Substitutions in a nanobody against the ParE toxin

The target is the ParE toxin of the parDE type II toxin-antitoxin system from Opitutae.

Target sequence: MRIILRREAEIELIAAAQYYESIRPGLGAAFLNEAENAFGALVQFPAQWRVIQANVRRGLLRRFPYAFYYWEKIPREELEILSISHSKRHPLYWISRHES

Starting nanobody, numbered sequentially: QVQLVESGGGVVQTGDSLMLSCTVSGHIFNIFEMGWFRQTPRKQREFVAAISRLSGGTIYGNSVKGRFTVSRDNAKNMVYLRMNSLKPEDTAVYFCAVSDAYTAKRGSAERYDYWGQGTQVTVSS

Predicted complex (target, then binder):
Amino acid sequence: MRIILRREAEIELIAAAQYYESIRPGLGAAFLNEAENAFGALVQFPAQWRVIQANVRRGLLRRFPYAFYYWEKIPREELEILSISHSKRHPLYWISRHES
Amino acid sequence: QVQLVESGGGVVQTGDSLMLSCTVSGHIFNIFEMGWFRQTPRKQREFVAAISRLSGGTIYGNSVKGRFTVSRDNAKNMVYLRMNSLKPEDTAVYFCAVSDAYTAKRGSAERYDYWGQGTQVTVSS
Repeated sequence: MRIILRREAEIELIAAAQYYESIRPGLGAAFLNEAENAFGALVQFPAQWRVIQANVRRGLLRRFPYAFYYWEKIPREELEILSISHSKRHPLYWISRHES
Repeated sequence: QVQLVESGGGVVQTGDSLMLSCTVSGHIFNIFEMGWFRQTPRKQREFVAAISRLSGGTIYGNSVKGRFTVSRDNAKNMVYLRMNSLKPEDTAVYFCAVSDAYTAKRGSAERYDYWGQGTQVTVSS
């Protein structure tokens, strides 16, 4: 099982890390490290988070108020991270990415 | 397509320092981990060091911990290996490698998708 980051999700991840780095040196790196660990955990337990819409699942970071959205790309045995955003952002803001 | 080119190898003396460079080109936006391995003719390929492209988190093989430092320059798409306090046992072909997927098991050669051609490092006694 491979974890692929959609371009829009990578942009969101970097923007969030830049925001946290501006608050305190090193906080952006901590955010990225936690996100990377959360994505890596999906390799072993891809279904650990509930489906929220169609075949897309919503995961949460532990130390940061951020949610990430992912789905399994069959038959490639890949999970794609569609988006990552503040957990209070509208839960379906990413929906057009899934249809494209 | 991702292509890797190593440079900086050569012949040095015991105790010297050397820096290896690796240029990563092609479709690199999904590269998550960049690493170094080394190989002698009759031994298994040995993990040396790796760095996360985004977070900068590092891991090191036990035989090089405290002597070698891996770093990267994301703007130039380069990864580096600074090798201090070199020993004859460090003589090997050094390979740059990258992974385009996250994995739970860092430091395993089977998780790296793209490999360079290698650069020879020879440490004289």

All structures and binding outcomes here are computed predictions, not measurements.

Problem: The binder's Asn30, in CDR1, grazes the target's Ile4 and Leu5. Its Ser55, in CDR2, rests against the target's Leu32 and Asn33 and hydrogen-bonds to Glu36. Say we engineer N30L+S55G. Predicted gain, loss, or no real change in binding?

Solution: Loss. No reliable pose emerges. Removing the serine hydroxyl may be responsible, but the substitutions are not separated.

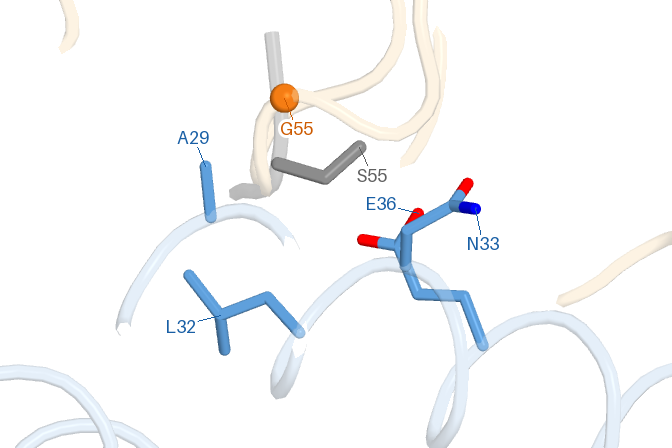
S55G overlaid on the earlier pose near the target's Leu32, Asn33 and Glu36, with the old side chain gray, the new orange and target residues blue. In every panel, a dashed line is a polar contact in that particular model; the text goes by what most predictions agree on, which may be fewer bonds.

Problem: May I ask whether S55Q, replacing that same Glu36-bonded serine, is bad news for predicted binding?

Solution: Yes, bad news, and the pose is uncertain. Glutamine can donate hydrogen bonds but is probably too long here.

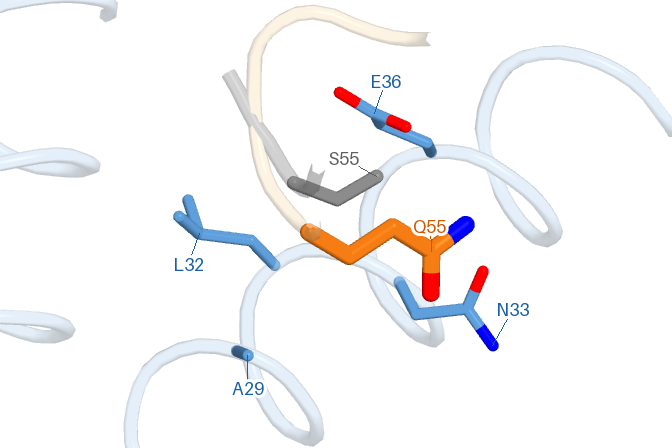
S55Q overlaid on the earlier pose near the target's Leu32, Asn33 and Glu36.

Problem: Asp100, in CDR3, forms a salt bridge with the target's Arg2, while Asn30 makes only glancing contact. What is N30G+D100E likely to do to predicted binding?

Solution: Likely enhance it, and this becomes the baseline. Gly30 brushes the target's Glu10, and Glu100 its Ile3 and Ile4. The binder's Asp113 takes over the Arg2 bridge, while Phe32 gains the target's Ile4 and Leu54 its Leu32. The loops may settle better, though neither substitution can be credited alone.

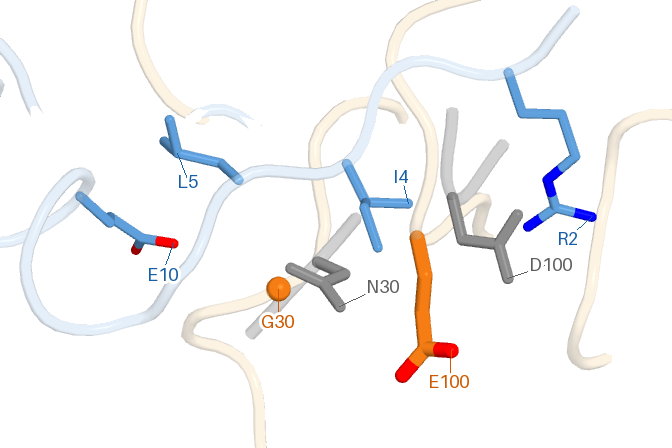
N30G+D100E with the target's Arg2, Ile4, Leu5 and Glu10.

Problem: Ser52, in CDR2, hydrogen-bonds to the target's Glu36, and Asp113, in CDR3, now pairs with its Arg2. Would S52T+D113R make a stronger or weaker predicted candidate?

Solution: Weaker, it seems, with no dependable pose. Arginine could repel the target's Arg2, and threonine's methyl could crowd Glu36.

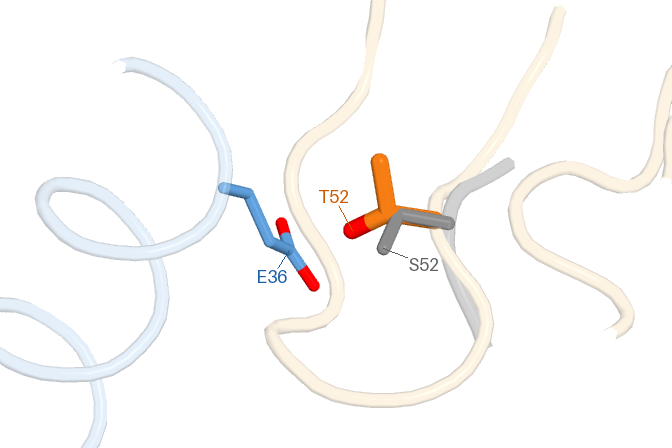
S52T beside the target's Glu36.

Problem: Phe29, in CDR1, lies against the target's Arg7 and Glu10, and Ser52 bonds to its Glu36. Does F29L+S52D leave predicted affinity intact?

Solution: No, predicted affinity drops sharply and the pose is unresolved. Aspartate facing Glu36 suggests repulsion, though losing the aromatic ring may contribute.

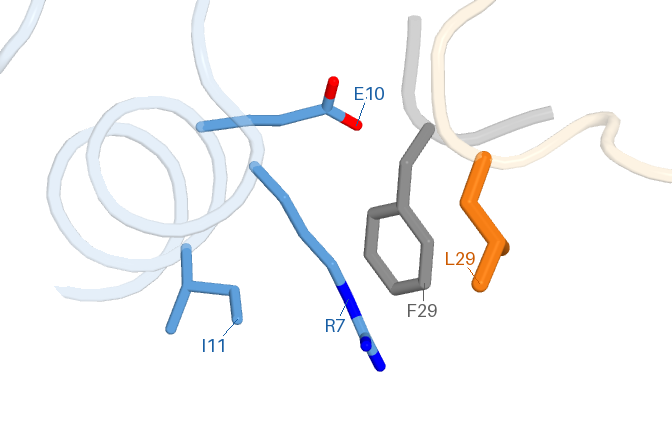
F29L overlaid on the earlier pose near the target's Arg7, Glu10 and Ile11.

Problem: S52G alone removes that hydroxyl bonded to the target's Glu36. For predicted binding, is this an upgrade or a downgrade?

Solution: A large downgrade, without a trustworthy pose. Glycine adds neither bulk nor charge, so the hydrogen bond itself probably matters, though extra loop flexibility might too.

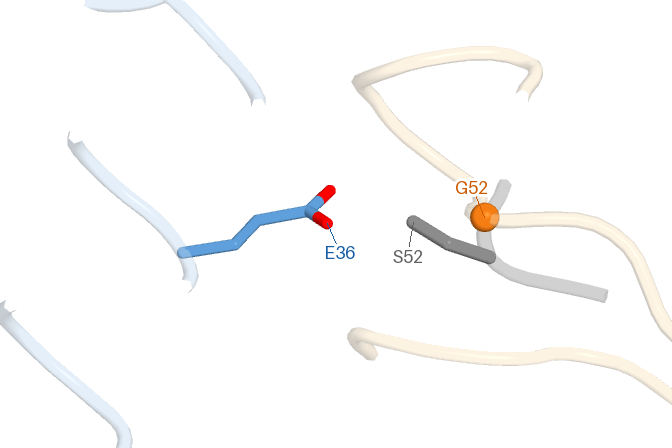
S52G beside the target's Glu36.

Problem: Lys105, in CDR3, has no lasting target contact. Say we introduce K105N. Predicted gain, loss, or no real change?

Solution: No real change, so the baseline stays. Asparagine also makes no lasting contact, and the binder's Phe32 loses the target's Ile4 at no evident cost.

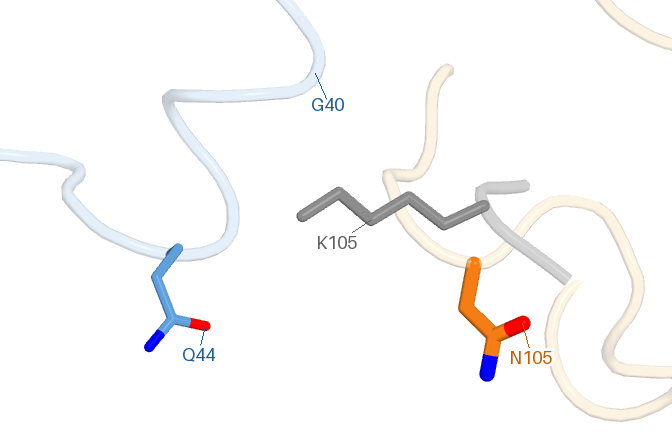
K105N with the target's Gly40 and Gln44.

Problem: In CDR3, Ala101 sits against the target's Arg2, and Arg111 hydrogen-bonds to the backbone of its Met1. Is A101D+R111D bad news for predicted binding?

Solution: Yes, very bad, with no credible pose. An acid near Arg2 sounds attractive, but aspartate may fit poorly in alanine's space, or two new acids may disturb the loop.

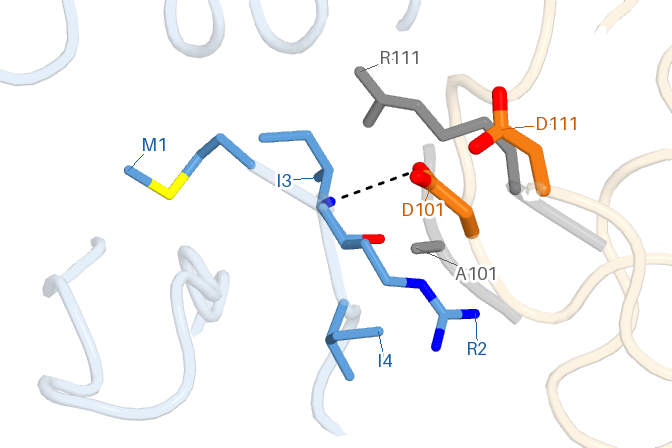
A101D+R111D with the target's Met1, Arg2, Ile3 and Ile4.

Problem: Leu54, in CDR2, touches the target's Ile14 and Leu32, and Arg111 still bonds to its Met1. What should L54Y+R111S do to predicted binding?

Solution: Likely enhance it, giving a new baseline. Tyr54 lies against the target's Leu5, Glu10 and Leu13 and hydrogen-bonds to Glu10, while Ser111 loses contact. The binder's Phe32 trades the target's Ile4 for Phe39, and Tyr102 trades Glu36 for Val43. A hydroxyl-bearing ring plausibly suits this partly greasy, partly charged patch, but it is not tested alone.

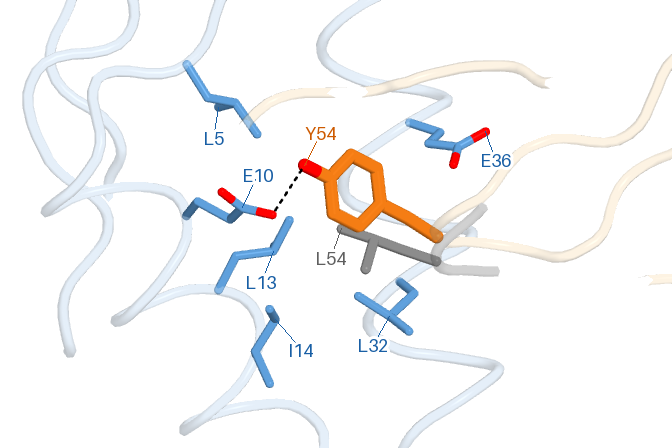
L54Y with the target's Leu5, Glu10, Leu13 and Ile14.

Problem: Gly57, in CDR2, has no stable contact with the target. Would G57S make a stronger or weaker predicted candidate?

Solution: Stronger, it seems, and we keep it. Ser57 only skims the target's Asn33, which explains little. Perhaps it steadies the loop.

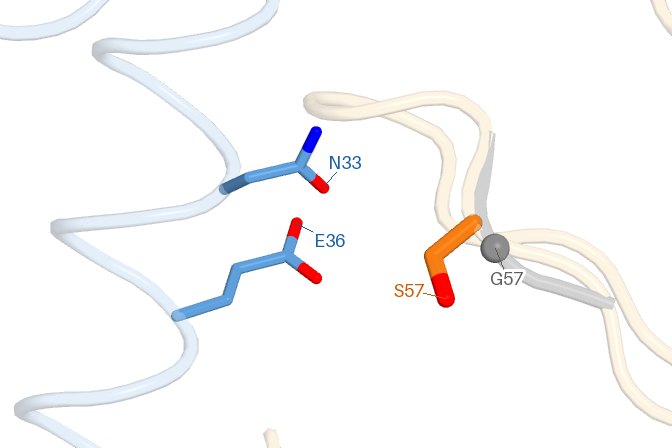
G57S with the target's Asn33 and Glu36.

Problem: The backbone of Gly30 now bonds to the target's Glu10, and Ser55 nestles against its Leu32, Asn33 and Glu36, hydrogen-bonding to the last. Does G30K+S55N leave predicted affinity intact?

Solution: No, predicted affinity falls steeply, with no convincing pose. Every variant replacing Ser55 has fared worse, which points to serine's particular fit, though lysine may share the blame.

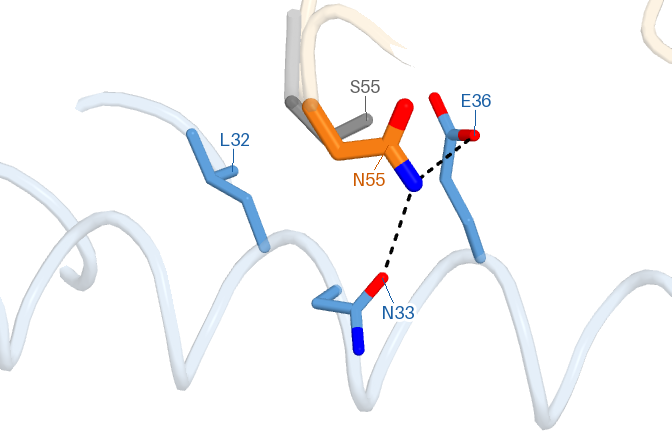
S55N with the target's Leu32, Asn33 and Glu36.

Problem: Ala104, in CDR3, just reaches the target's Val43. For predicted binding, is A104L an upgrade or a downgrade?

Solution: An upgrade, and the new baseline. Leu104 settles against the target's Val43 and Gln44, probably covering helix surface that alanine leaves exposed.

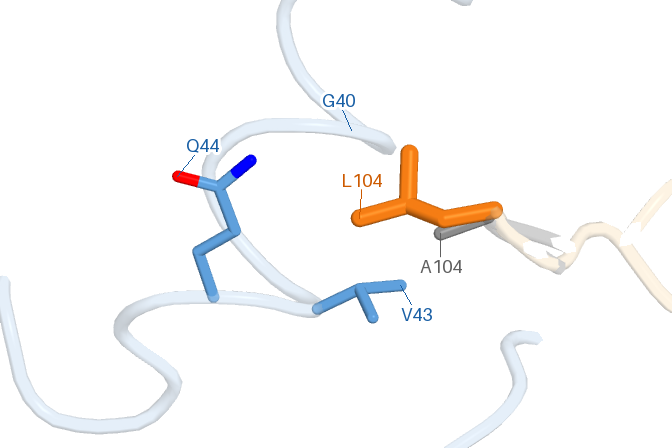
A104L with the target's Gly40, Val43 and Gln44.

Problem: Tyr102, in CDR3, shares a backbone hydrogen bond with the target's Ile3 and contacts Ile3, Phe39, Gly40 and Val43. Say we make Y102A. Predicted gain, loss, or no real change?

Solution: A heavy loss, leaving the pose in doubt. A methyl group presumably cannot fill this hydrophobic space between strand and helix.

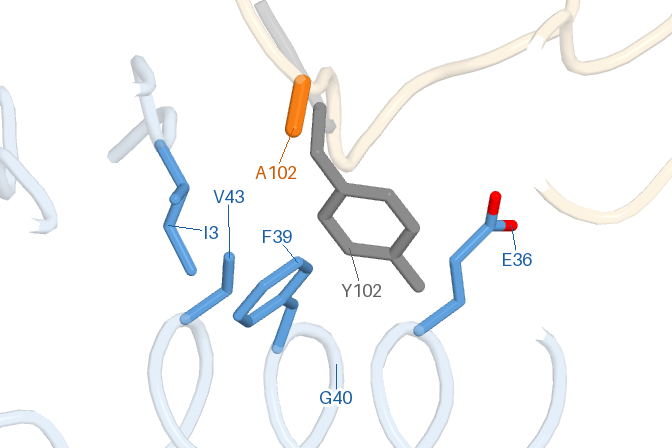
Y102A overlaid on the earlier pose near the target's Ile3, Phe39, Gly40 and Val43.

Problem: Phe29 now rests on the target's Arg6, Arg7 and Glu10. Might F29D be bad news for predicted binding?

Solution: Yes, it is. Asp29 forms a salt bridge with the target's Arg7 but also approaches the like-charged Glu10. The bridge apparently cannot repay that repulsion and the lost ring packing.

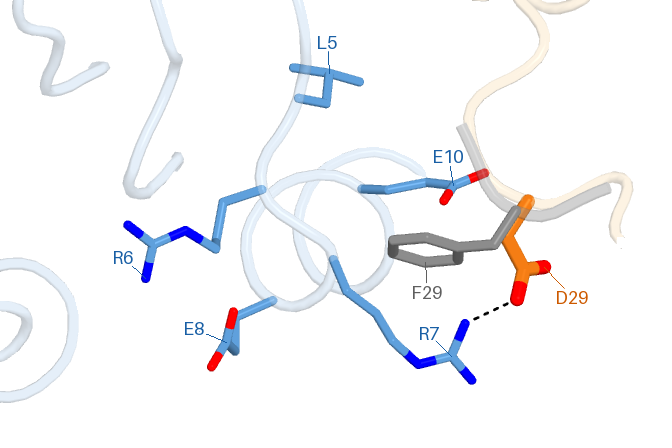
F29D with the target's Arg6, Arg7 and Glu10.

Problem: Ala109, in CDR3, makes no consistent target contact. What is A109P likely to do to predicted binding?

Solution: Likely nothing, and we leave it out. Proline also stays clear of the target, although the binder's Tyr54 picks up the target's Ile14.

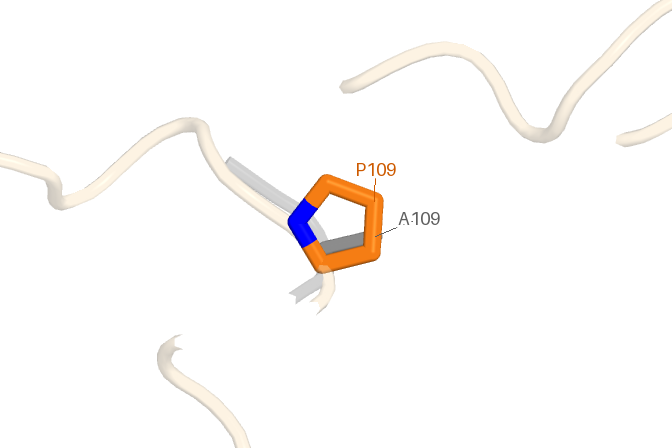
A109P, with no target residue close enough to draw.

Problem: Return to Tyr102, lodged against the target's Ile3, Phe39, Gly40 and Val43. Would Y102L make a stronger or weaker predicted candidate?

Solution: Weaker, it seems. Leu102 keeps the backbone bond and most contacts and adds the target's Glu36, but misses Val43. The binder's Phe32 trades the target's Glu36 for Ile4. Leucine probably fills the space less fully than a ring.

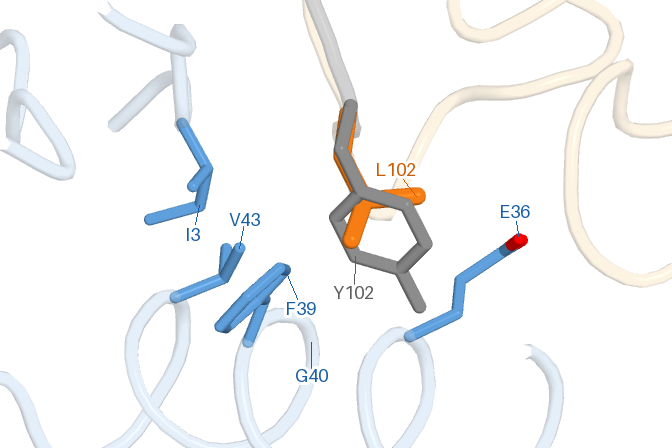
Y102L with the target's Ile3, Glu36, Phe39, Gly40 and Val43.

Problem: Gly30 bonds through its backbone to the target's Glu10, and Tyr102 spans its Ile3 and Val43. Does G30R+Y102F leave predicted affinity unchanged?

Solution: No, predicted affinity increases, and both substitutions enter the baseline. Arg30 has no persistent contact. Phe102 retains tyrosine's contacts, backbone bond included, and adds the target's Glu36. The hydroxyl looks dispensable, though the gain cannot be assigned to either substitution.

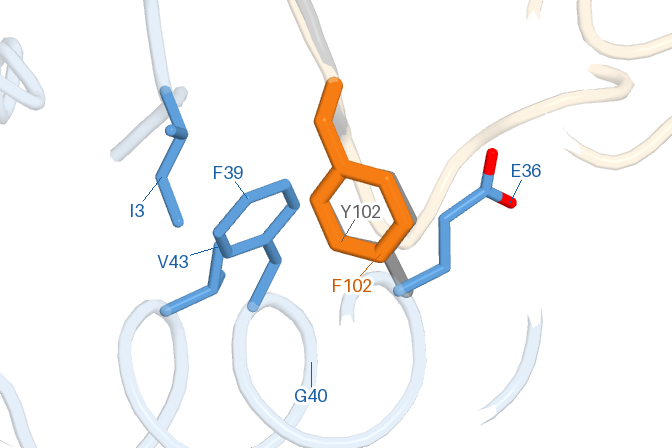
Y102F with the target's Ile3, Glu36, Phe39, Gly40 and Val43.

Problem: Ile28, in CDR1, holds no steady contact with the target. For predicted binding, is I28T an upgrade or a downgrade?

Solution: Neither; a sideways move, which we do not keep. Threonine likewise stays off the target, presumably why the swap matters little.

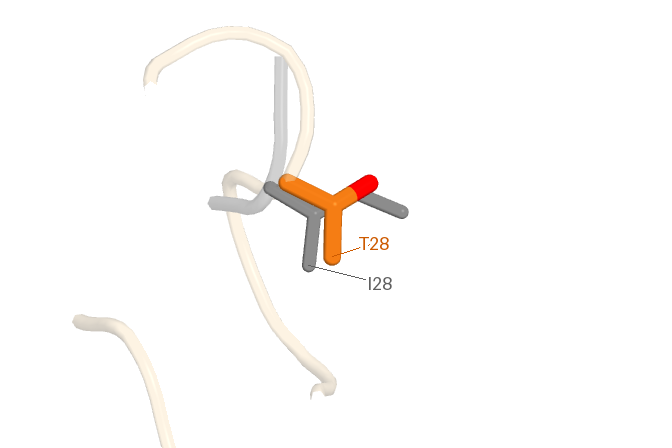
I28T, with no target residue close enough to draw.

The best design carries N30R+L54Y+G57S+D100E+Y102F+A104L+R111S. It is predicted to bind far better than the start, with a confidently modelled interface.

Final sequence: QVQLVESGGGVVQTGDSLMLSCTVSGHIFRIFEMGWFRQTPRKQREFVAAISRYSGSTIYGNSVKGRFTVSRDNAKNMVYLRMNSLKPEDTAVYFCAVSEAFTLKRGSAESYDYWGQGTQVTVSS

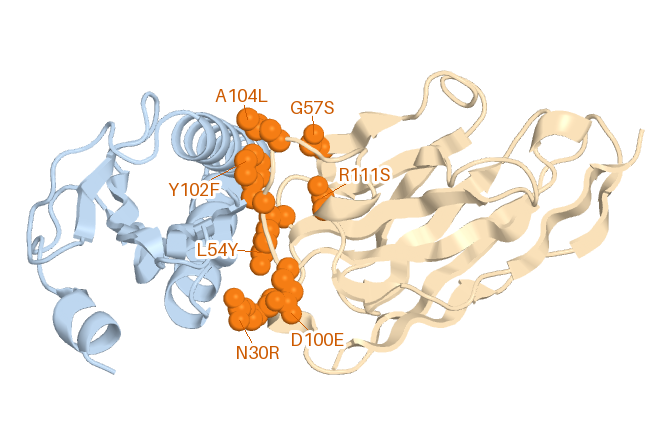
The final complex, with the target pale blue, the binder pale orange and side chains that differ from the start as orange spheres.

What does this target want? The predictions favor small hydroxyl side chains at binder positions 52 and 55, both bonding to the target's Glu36, and serine at 57. They favor aromatic rings at 102, between the target's Ile3 and its Phe39 to Val43 helix, at 54, where tyrosine also bonds to Glu10, and at 29, against Arg7. Leucine at 104 extends the packing to Gln44.

The favored design also keeps Phe32 against the target's Leu5, Glu36 and Phe39, a small Ala101 against its Arg2, and two salt bridges, from Arg53 to the target's Glu10 and from Asp113 to its Arg2. The predictions argue against replacing Ser52 or Ser55, shrinking the rings at 29 or 102, or placing acids near the target's Glu10 or Glu36. The substitutions tried at 28, 105 and 109 make little predicted difference.